# Shaping a minibinder against a HIT family protein

The target is a HIT family protein from Legionellales, possibly a single domain: MEYCAFCGELAEHNDYSDKLTDLTVSTLRLNKIQTYKGYCSLIFTKRHVTGLEQLTDAEYQAFMHDLQRAARAIYNALTPDLINYASLGNVISHLHFHIIPRYEQDVRFGKPIWTTDEKDMVEHFLTADEWIKLKQRLMQALLA

The starting binder has 67 residues: MSSDLEGRQFRLRFRKEGDNLVVEVYDLNDNDKLVGVFKFDMKKVQPEDTLEVRRLAMAKLSRERRQ

This is the structural model for those sequences.
Amino acid sequence: MEYCAFCGELAEHNDYSDKLTDLTVSTLRLNKIQTYKGYCSLIFTKRHVTGLEQLTDAEYQAFMHDLQRAARAIYNALTPDLINYASLGNVISHLHFHIIPRYEQDVRFGKPIWTTDEKDMVEHFLTADEWIKLKQRLMQALLA
Amino acid sequence: MSSDLEGRQFRLRFRKEGDNLVVEVYDLNDNDKLVGVFKFDMKKVQPEDTLEVRRLAMAKLSRERRQ
């Protein structure tokens, strides 16, 4: 694949997500779909690689620390019951993690969010006010 | 964030059509009106892995509504 949606510097705002912050070797972005409140993408930014096994030891340690920082911020800001982490790459191969907060009251709590064992899925988008407040809460937690 | 999707809920239905995964999008805030139909090459996506497909479909809808 010649084109990569995650290579280079992505716009602060696009149709998929807003940038929250740059970390050591990655960028954390808040996805516009907020069916699972706090759902973020963590994108490795130093070069185009498709898996953890292609990182140097130093890059790997920094990337995992970035992931830990993001996860801690989400826990502190939103107190989810758990977080699911997924690095799949089937659609966009550039190394990235989905960071998916899970809440016991969610209809599909016991299942991964990416399964299609039911034909229908419902996606939720926040109001402008809710979106701004969520970004602010996450950014504050990332800085703490 | 675009105001055309803000505060709304959408039902996504997935179906196989030949070698394509077809995503139909219904607006739950507008009497379940069908508002988008998007096709994805199944060589690149699996029916069991909807994570990026959901993001891509909603982004496509947002772009179409801004026109």

Let's look at the site. The binder's first strand pairs with the target's backbone from M121 to L126. A binder loop and the following helix meet the target's H96, H98, I113 and W114, and that helix continues past the target's Y39 toward D15 and Y16. Every structure and outcome here is computed; none of these binders has been made or tested.

## Trial 1: L51Y + R63L

We begin with L51Y + R63L. The binder's loop residue L51 nestles against the target's H98, I113 and W114, while R63, on the helix, forms a salt bridge with target D15 and a hydrogen bond with Y16.

The pair is predicted to impair binding, and no reliable bound arrangement emerges. Tyrosine may crowd the pocket, and leucine cannot make a salt bridge, but we can't separate these effects.

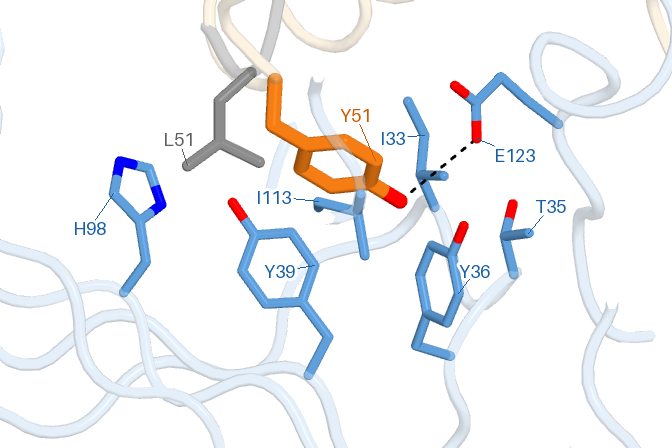
L51Y near target Y39, H98 and I113, with the old side chain gray, the new one orange and target residues blue. The close-ups each come from a single predicted structure, whose polar contacts are dashed; some don't hold up in repeat predictions, and the text doesn't count them.

## Trial 2: L5D + R55I

Now take L5D + R55I. In the binder's opening loop, L5 leans on target F125; on the helix, R55 hydrogen-bonds to target N31 and rests against Y39.

Together they are predicted to impair binding, leaving the binder's placement uncertain. Either a charge beside an aromatic ring or the loss of a polar side chain could be responsible.

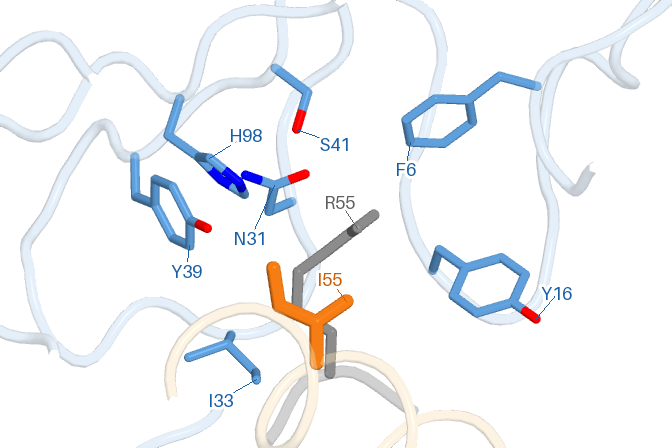
R55I among target Y16, N31 and Y39.

## Trial 3: L51K

L51K changes only the leucine that lies against target H98, I113 and W114.

This substitution is predicted to impair binding severely. We get no dependable complex to inspect, but burying a charge in a largely nonpolar pocket is probably costly.

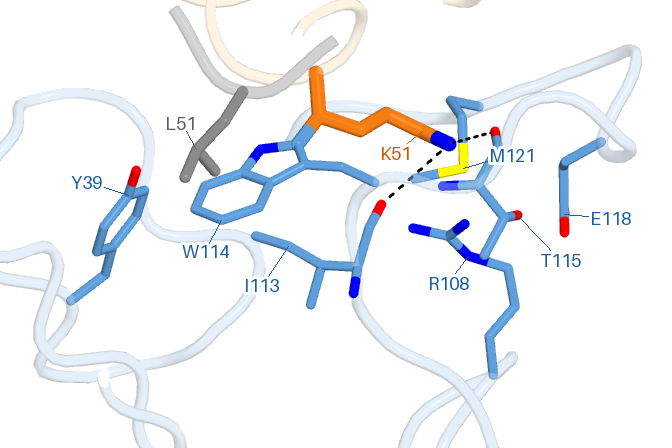
L51K near target Y39, I113 and W114.

## Trial 4: P47A + R54F

In P47A + R54F, the loop proline has no lasting target contact. The binder's helical R54 hydrogen-bonds to the backbone of target I113, touches M121 and forms a salt bridge with E123.

The combination is predicted to impair binding greatly, with no trustworthy docked structure. Phenylalanine can make neither polar link, though losing proline might also loosen the loop.

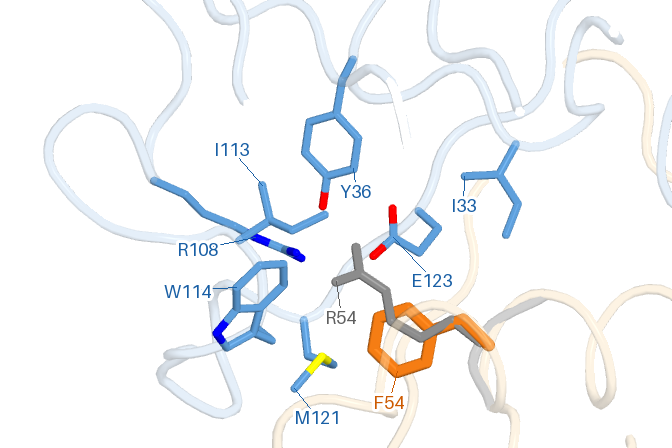
R54F beside target I113, M121 and E123.

## Trial 5: L5F + R55Q

With L5F + R55Q, we revisit the binder's contacts with target F125 through L5, and with target N31 and Y39 through R55.

These substitutions are predicted to improve binding, and both enter the running best. F5 stays against F125, and Q55 hydrogen-bonds to Y39. Elsewhere, binder F14 reaches target T116, binder D49 bonds to target N90, and binder R54 meets target I33. Aromatic contact and a compact, neutral amide could each help.

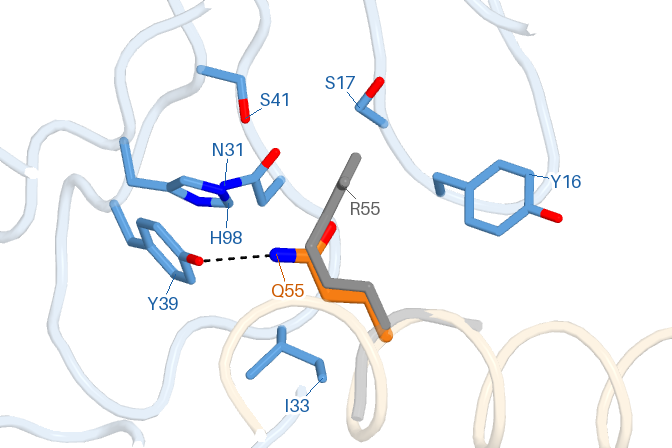
R55Q among target N31, I33 and Y39.

## Trial 6: L51A + E52S

L51A + E52S shortens the pocket leucine and its neighbor. Binder E52, at the start of the helix, touches target V91 and I92 and hydrogen-bonds to H96 and H98.

The result is predicted to impair binding sharply, and the binder finds no convincing position. Alanine probably underfills the pocket, and serine may fall short of the histidines.

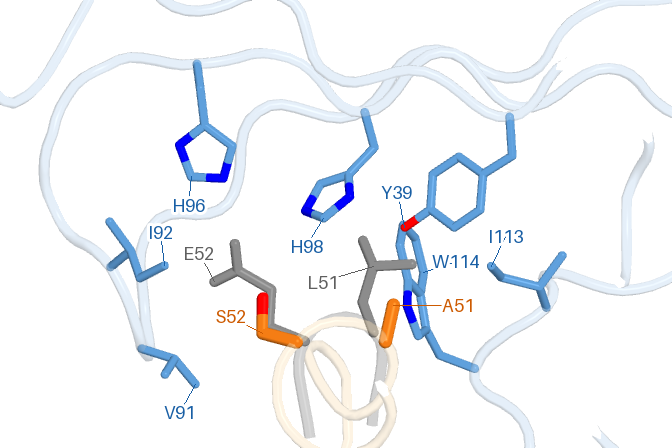
L51A + E52S near target H96, H98, I113 and W114.

## Trial 7: R13I

What about R13I? In the running best, this strand arginine has no persistent partner on the target.

On its own, the substitution is predicted to improve binding, so we carry it forward. I13 settles against target E118. Isoleucine's branched side chain suits a strand, and it may stiffen this one while covering the glutamate's nonpolar stem.

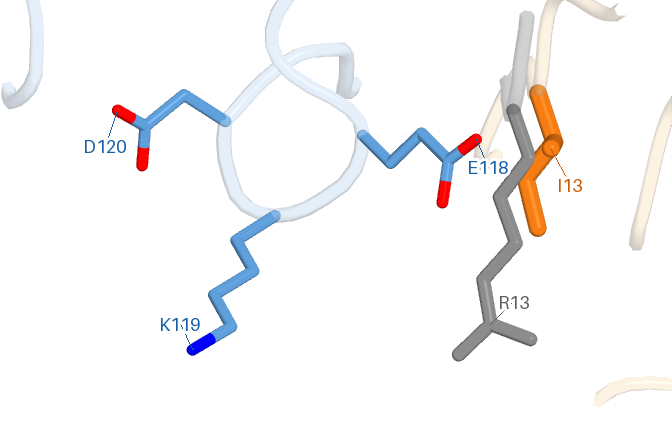
R13I beside target E118, K119 and D120.

## Trial 8: F10L + E52A

Consider F10L + E52A. The binder's strand residue F10 pairs with the backbone of target E123 and touches F125; E52 contacts target V91 and bonds to H96 and H98.

This variant is predicted to impair binding substantially. L10 preserves the old contacts, but A52 keeps only V91. The lost histidine bonds are the likelier cause, although the smaller side chain at 10 may contribute.

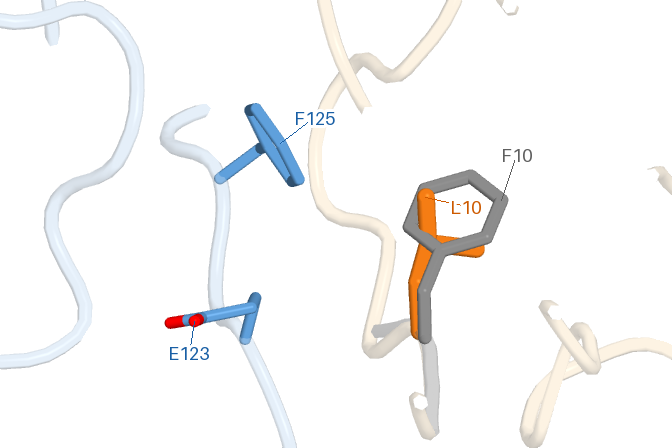
F10L beside target E123 and F125.

## Trial 9: E52M + Q55R

E52M + Q55R replaces the glutamate held by the target's histidines and the glutamine that touches target I33 and bonds to Y39.

We see a large change: the pair is predicted to impair binding. M52 touches V91 and I92 without bonding to the histidines, R55 turns to target N31 and S41, and binder T50 loses a backbone bond to target W114. Nonpolar bulk seems a poor replacement for the carboxylate, though restoring arginine may also hurt.

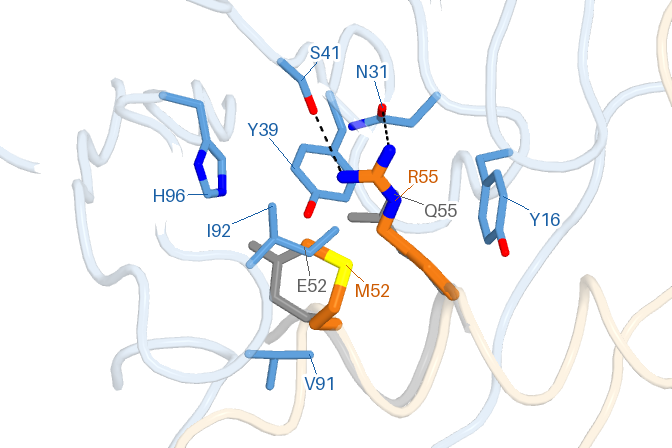
E52M + Q55R among target N31, S41, V91 and H96.

## Trial 10: L51F + A59M

Both substitutions in L51F + A59M add bulk. Binder L51 now contacts target L88 as well as H98, I113 and W114; A59, on the helix, faces target D15 and Y16.

The two are predicted to impair binding markedly. F51 gains target Y39 and I100 but loses L88 and W114, while M59 keeps alanine's partners. The ring may sit awkwardly in the pocket, or methionine may crowd the helix.

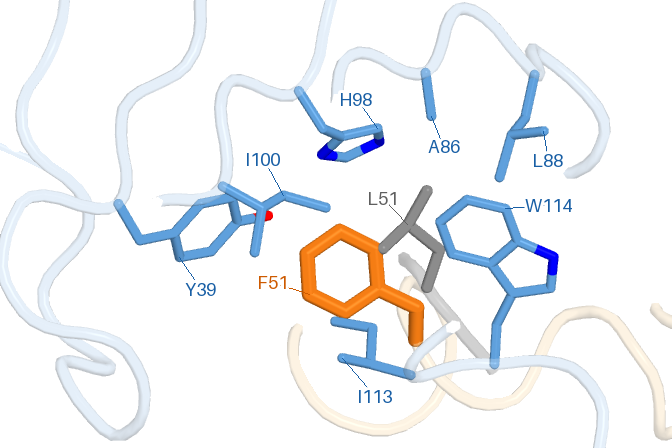
L51F among target Y39, L88, H98, I100 and W114.

## Trial 11: Q55N + L56M

Q55N + L56M alters adjacent helix residues: binder Q55, which meets target I33 and Y39, and L56, which rests on target Y16.

This pairing is predicted to impair binding heavily. N55 still bonds to Y39 but trades I33 for Y16, M56 shifts to target V91, and binder T50 loses its hydrogen bonds to target W114. Perhaps the shorter amide pulls the helix out of position.

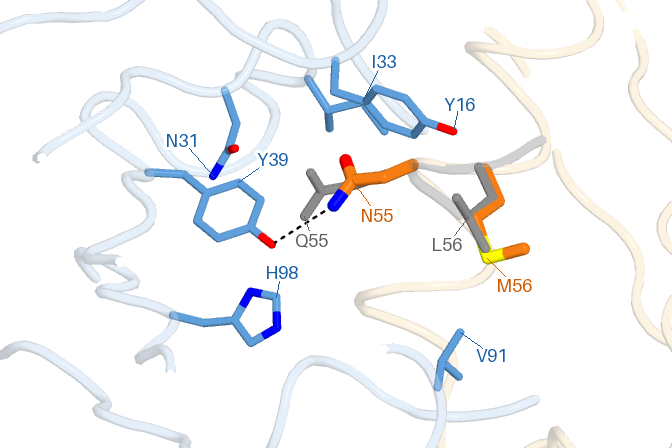
Q55N + L56M near target Y16, I33, Y39 and V91.

## Trial 12: F5M + R66Q

F5M + R66Q acts at opposite ends of the binder, where F5 touches target F125 and R66 forms a salt bridge with target D15.

The changes are predicted to impair binding. M5 still meets F125, but Q66 only grazes D15. Losing the charge pair is a plausible cause, as is losing the aromatic ring.

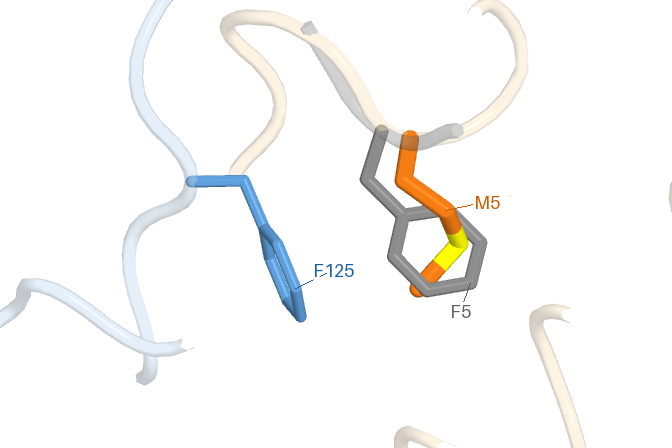
F5M beside target F125.

## Trial 13: F14Y

F14Y adds a hydroxyl to the binder's strand residue lying against target T116 and M121.

It is predicted to leave binding essentially unchanged, and we keep phenylalanine. Y14 has the same partners, and its hydroxyl finds no hydrogen bond on the target.

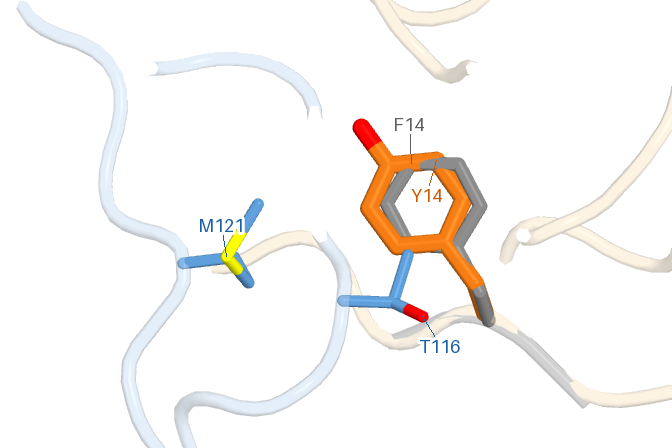
F14Y beside target T116 and M121.

## Trial 14: R66Y

R66Y changes only the arginine near the helix's end that pairs with target D15.

Tyrosine here is predicted to impair binding. It holds no consistent target contact, which suggests that the salt bridge matters even at the interface's edge.

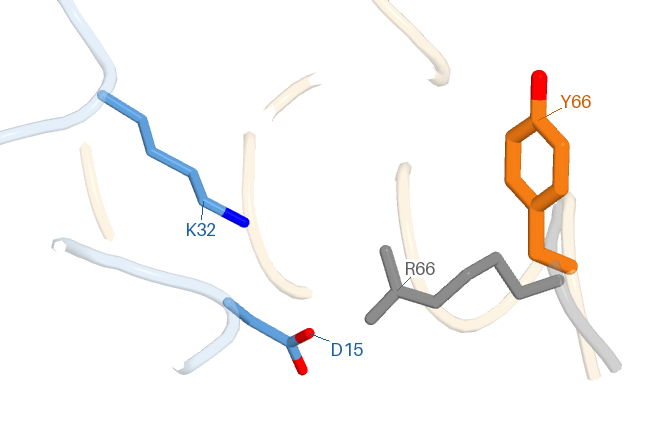
R66Y near target D15 and K32.

## Trial 15: F5W + E52D

F5W + E52D enlarges the binder's ring against target F125 and shortens the acid that bonds to target H96 and H98.

These conservative substitutions are predicted to impair binding. Yet W5 keeps F125, and D52 retains both histidines while adding a bond to the backbone of target I92. The contacts don't explain this result.

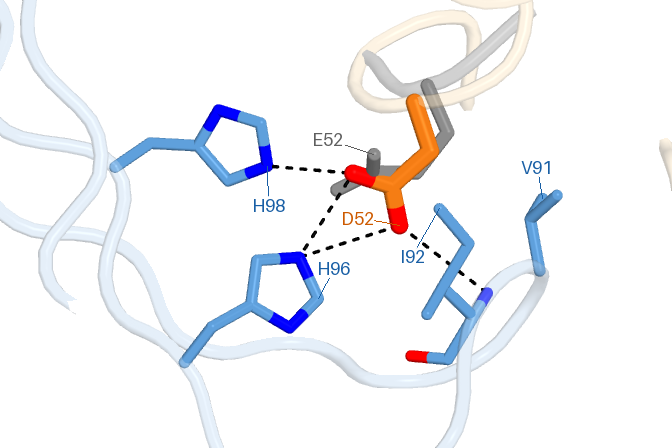
E52D among target V91, I92, H96 and H98.

## Trial 16: R8F + R11I

R8F + R11I replaces two strand arginines. Binder R8 pairs through its backbone with target F125, and R11 brushes target E118, M121 and V122.

Their replacement is predicted to impair binding strongly. F8 keeps the backbone pairing and I11 touches target D120, while binder E6 loses target A128. These shifts explain little; removing positive charge near an acidic stretch may matter.

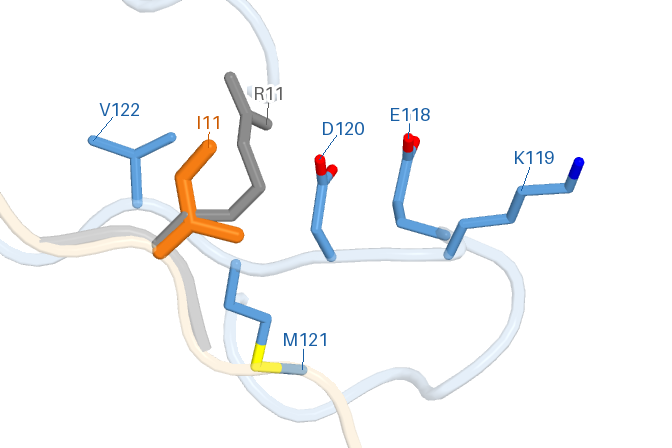
R11I near target E118, D120, M121 and V122.

## Trial 17: Q9E + L56M

In Q9E + L56M, the binder's strand glutamine touches and hydrogen-bonds to target H124, and the helix leucine rests on target Y16.

This pair is predicted to improve binding, and both are kept. E9 retains H124 and adds target V122, M56 only skims target Y16 and V91, and binder E52 gains target I92. A carboxylate may suit the histidine better than an amide does, though neither substitution is tried alone.

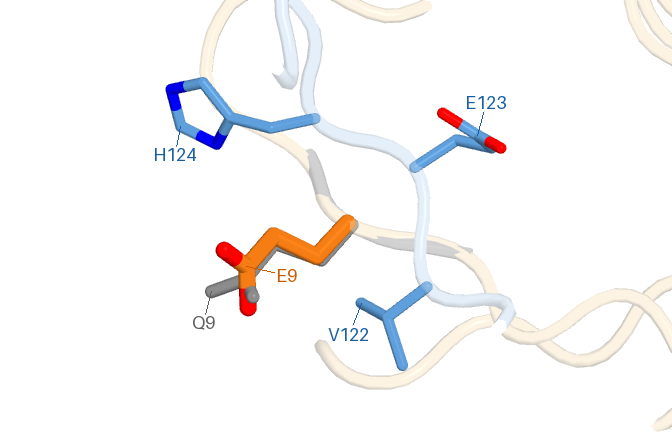
Q9E beside target V122, E123 and H124.

## What this target wants

The best design overall carries L5F + Q9E + R13I + R55Q + L56M. It is predicted to bind far better than the start, with a confidently modelled interface.

Its sequence is: MSSDFEGREFRLIFRKEGDNLVVEVYDLNDNDKLVGVFKFDMKKVQPEDTLEVRQMAMAKLSRERRQ

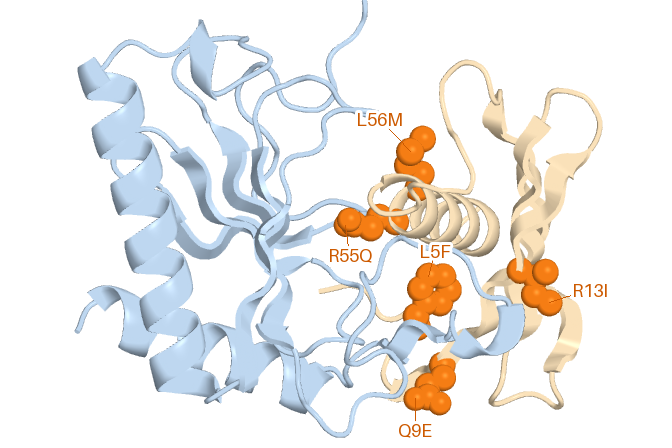
The final complex, with the target pale blue, the binder pale orange and side chains that differ from the start as orange spheres.

So what do the predictions favor? At the center, they favor leucine at binder position 51, against target L88, H98, I113 and W114, and glutamate at 52, bonding to H96 and H98. Binder R54 links the target's I113 backbone to E123, and Q55 reaches target Y39. Farther along the helix, binder R63 and R66 supply positive charge for target D15.

Along the paired strand, they favor intact backbone bonds, with phenylalanines at binder positions 5 and 10 against target F125, glutamate at 9 beside target H124, and isoleucine at 13 against target E118. Position 14 accepts phenylalanine or tyrosine.

The predictions argue against lysine at binder position 51 and against giving up the salt bridge at 66. More tentatively, since these substitutions come in pairs, they discourage resizing 51, shortening or neutralizing 52, placing an aromatic ring at 54, and removing the arginines at 8 and 11 together.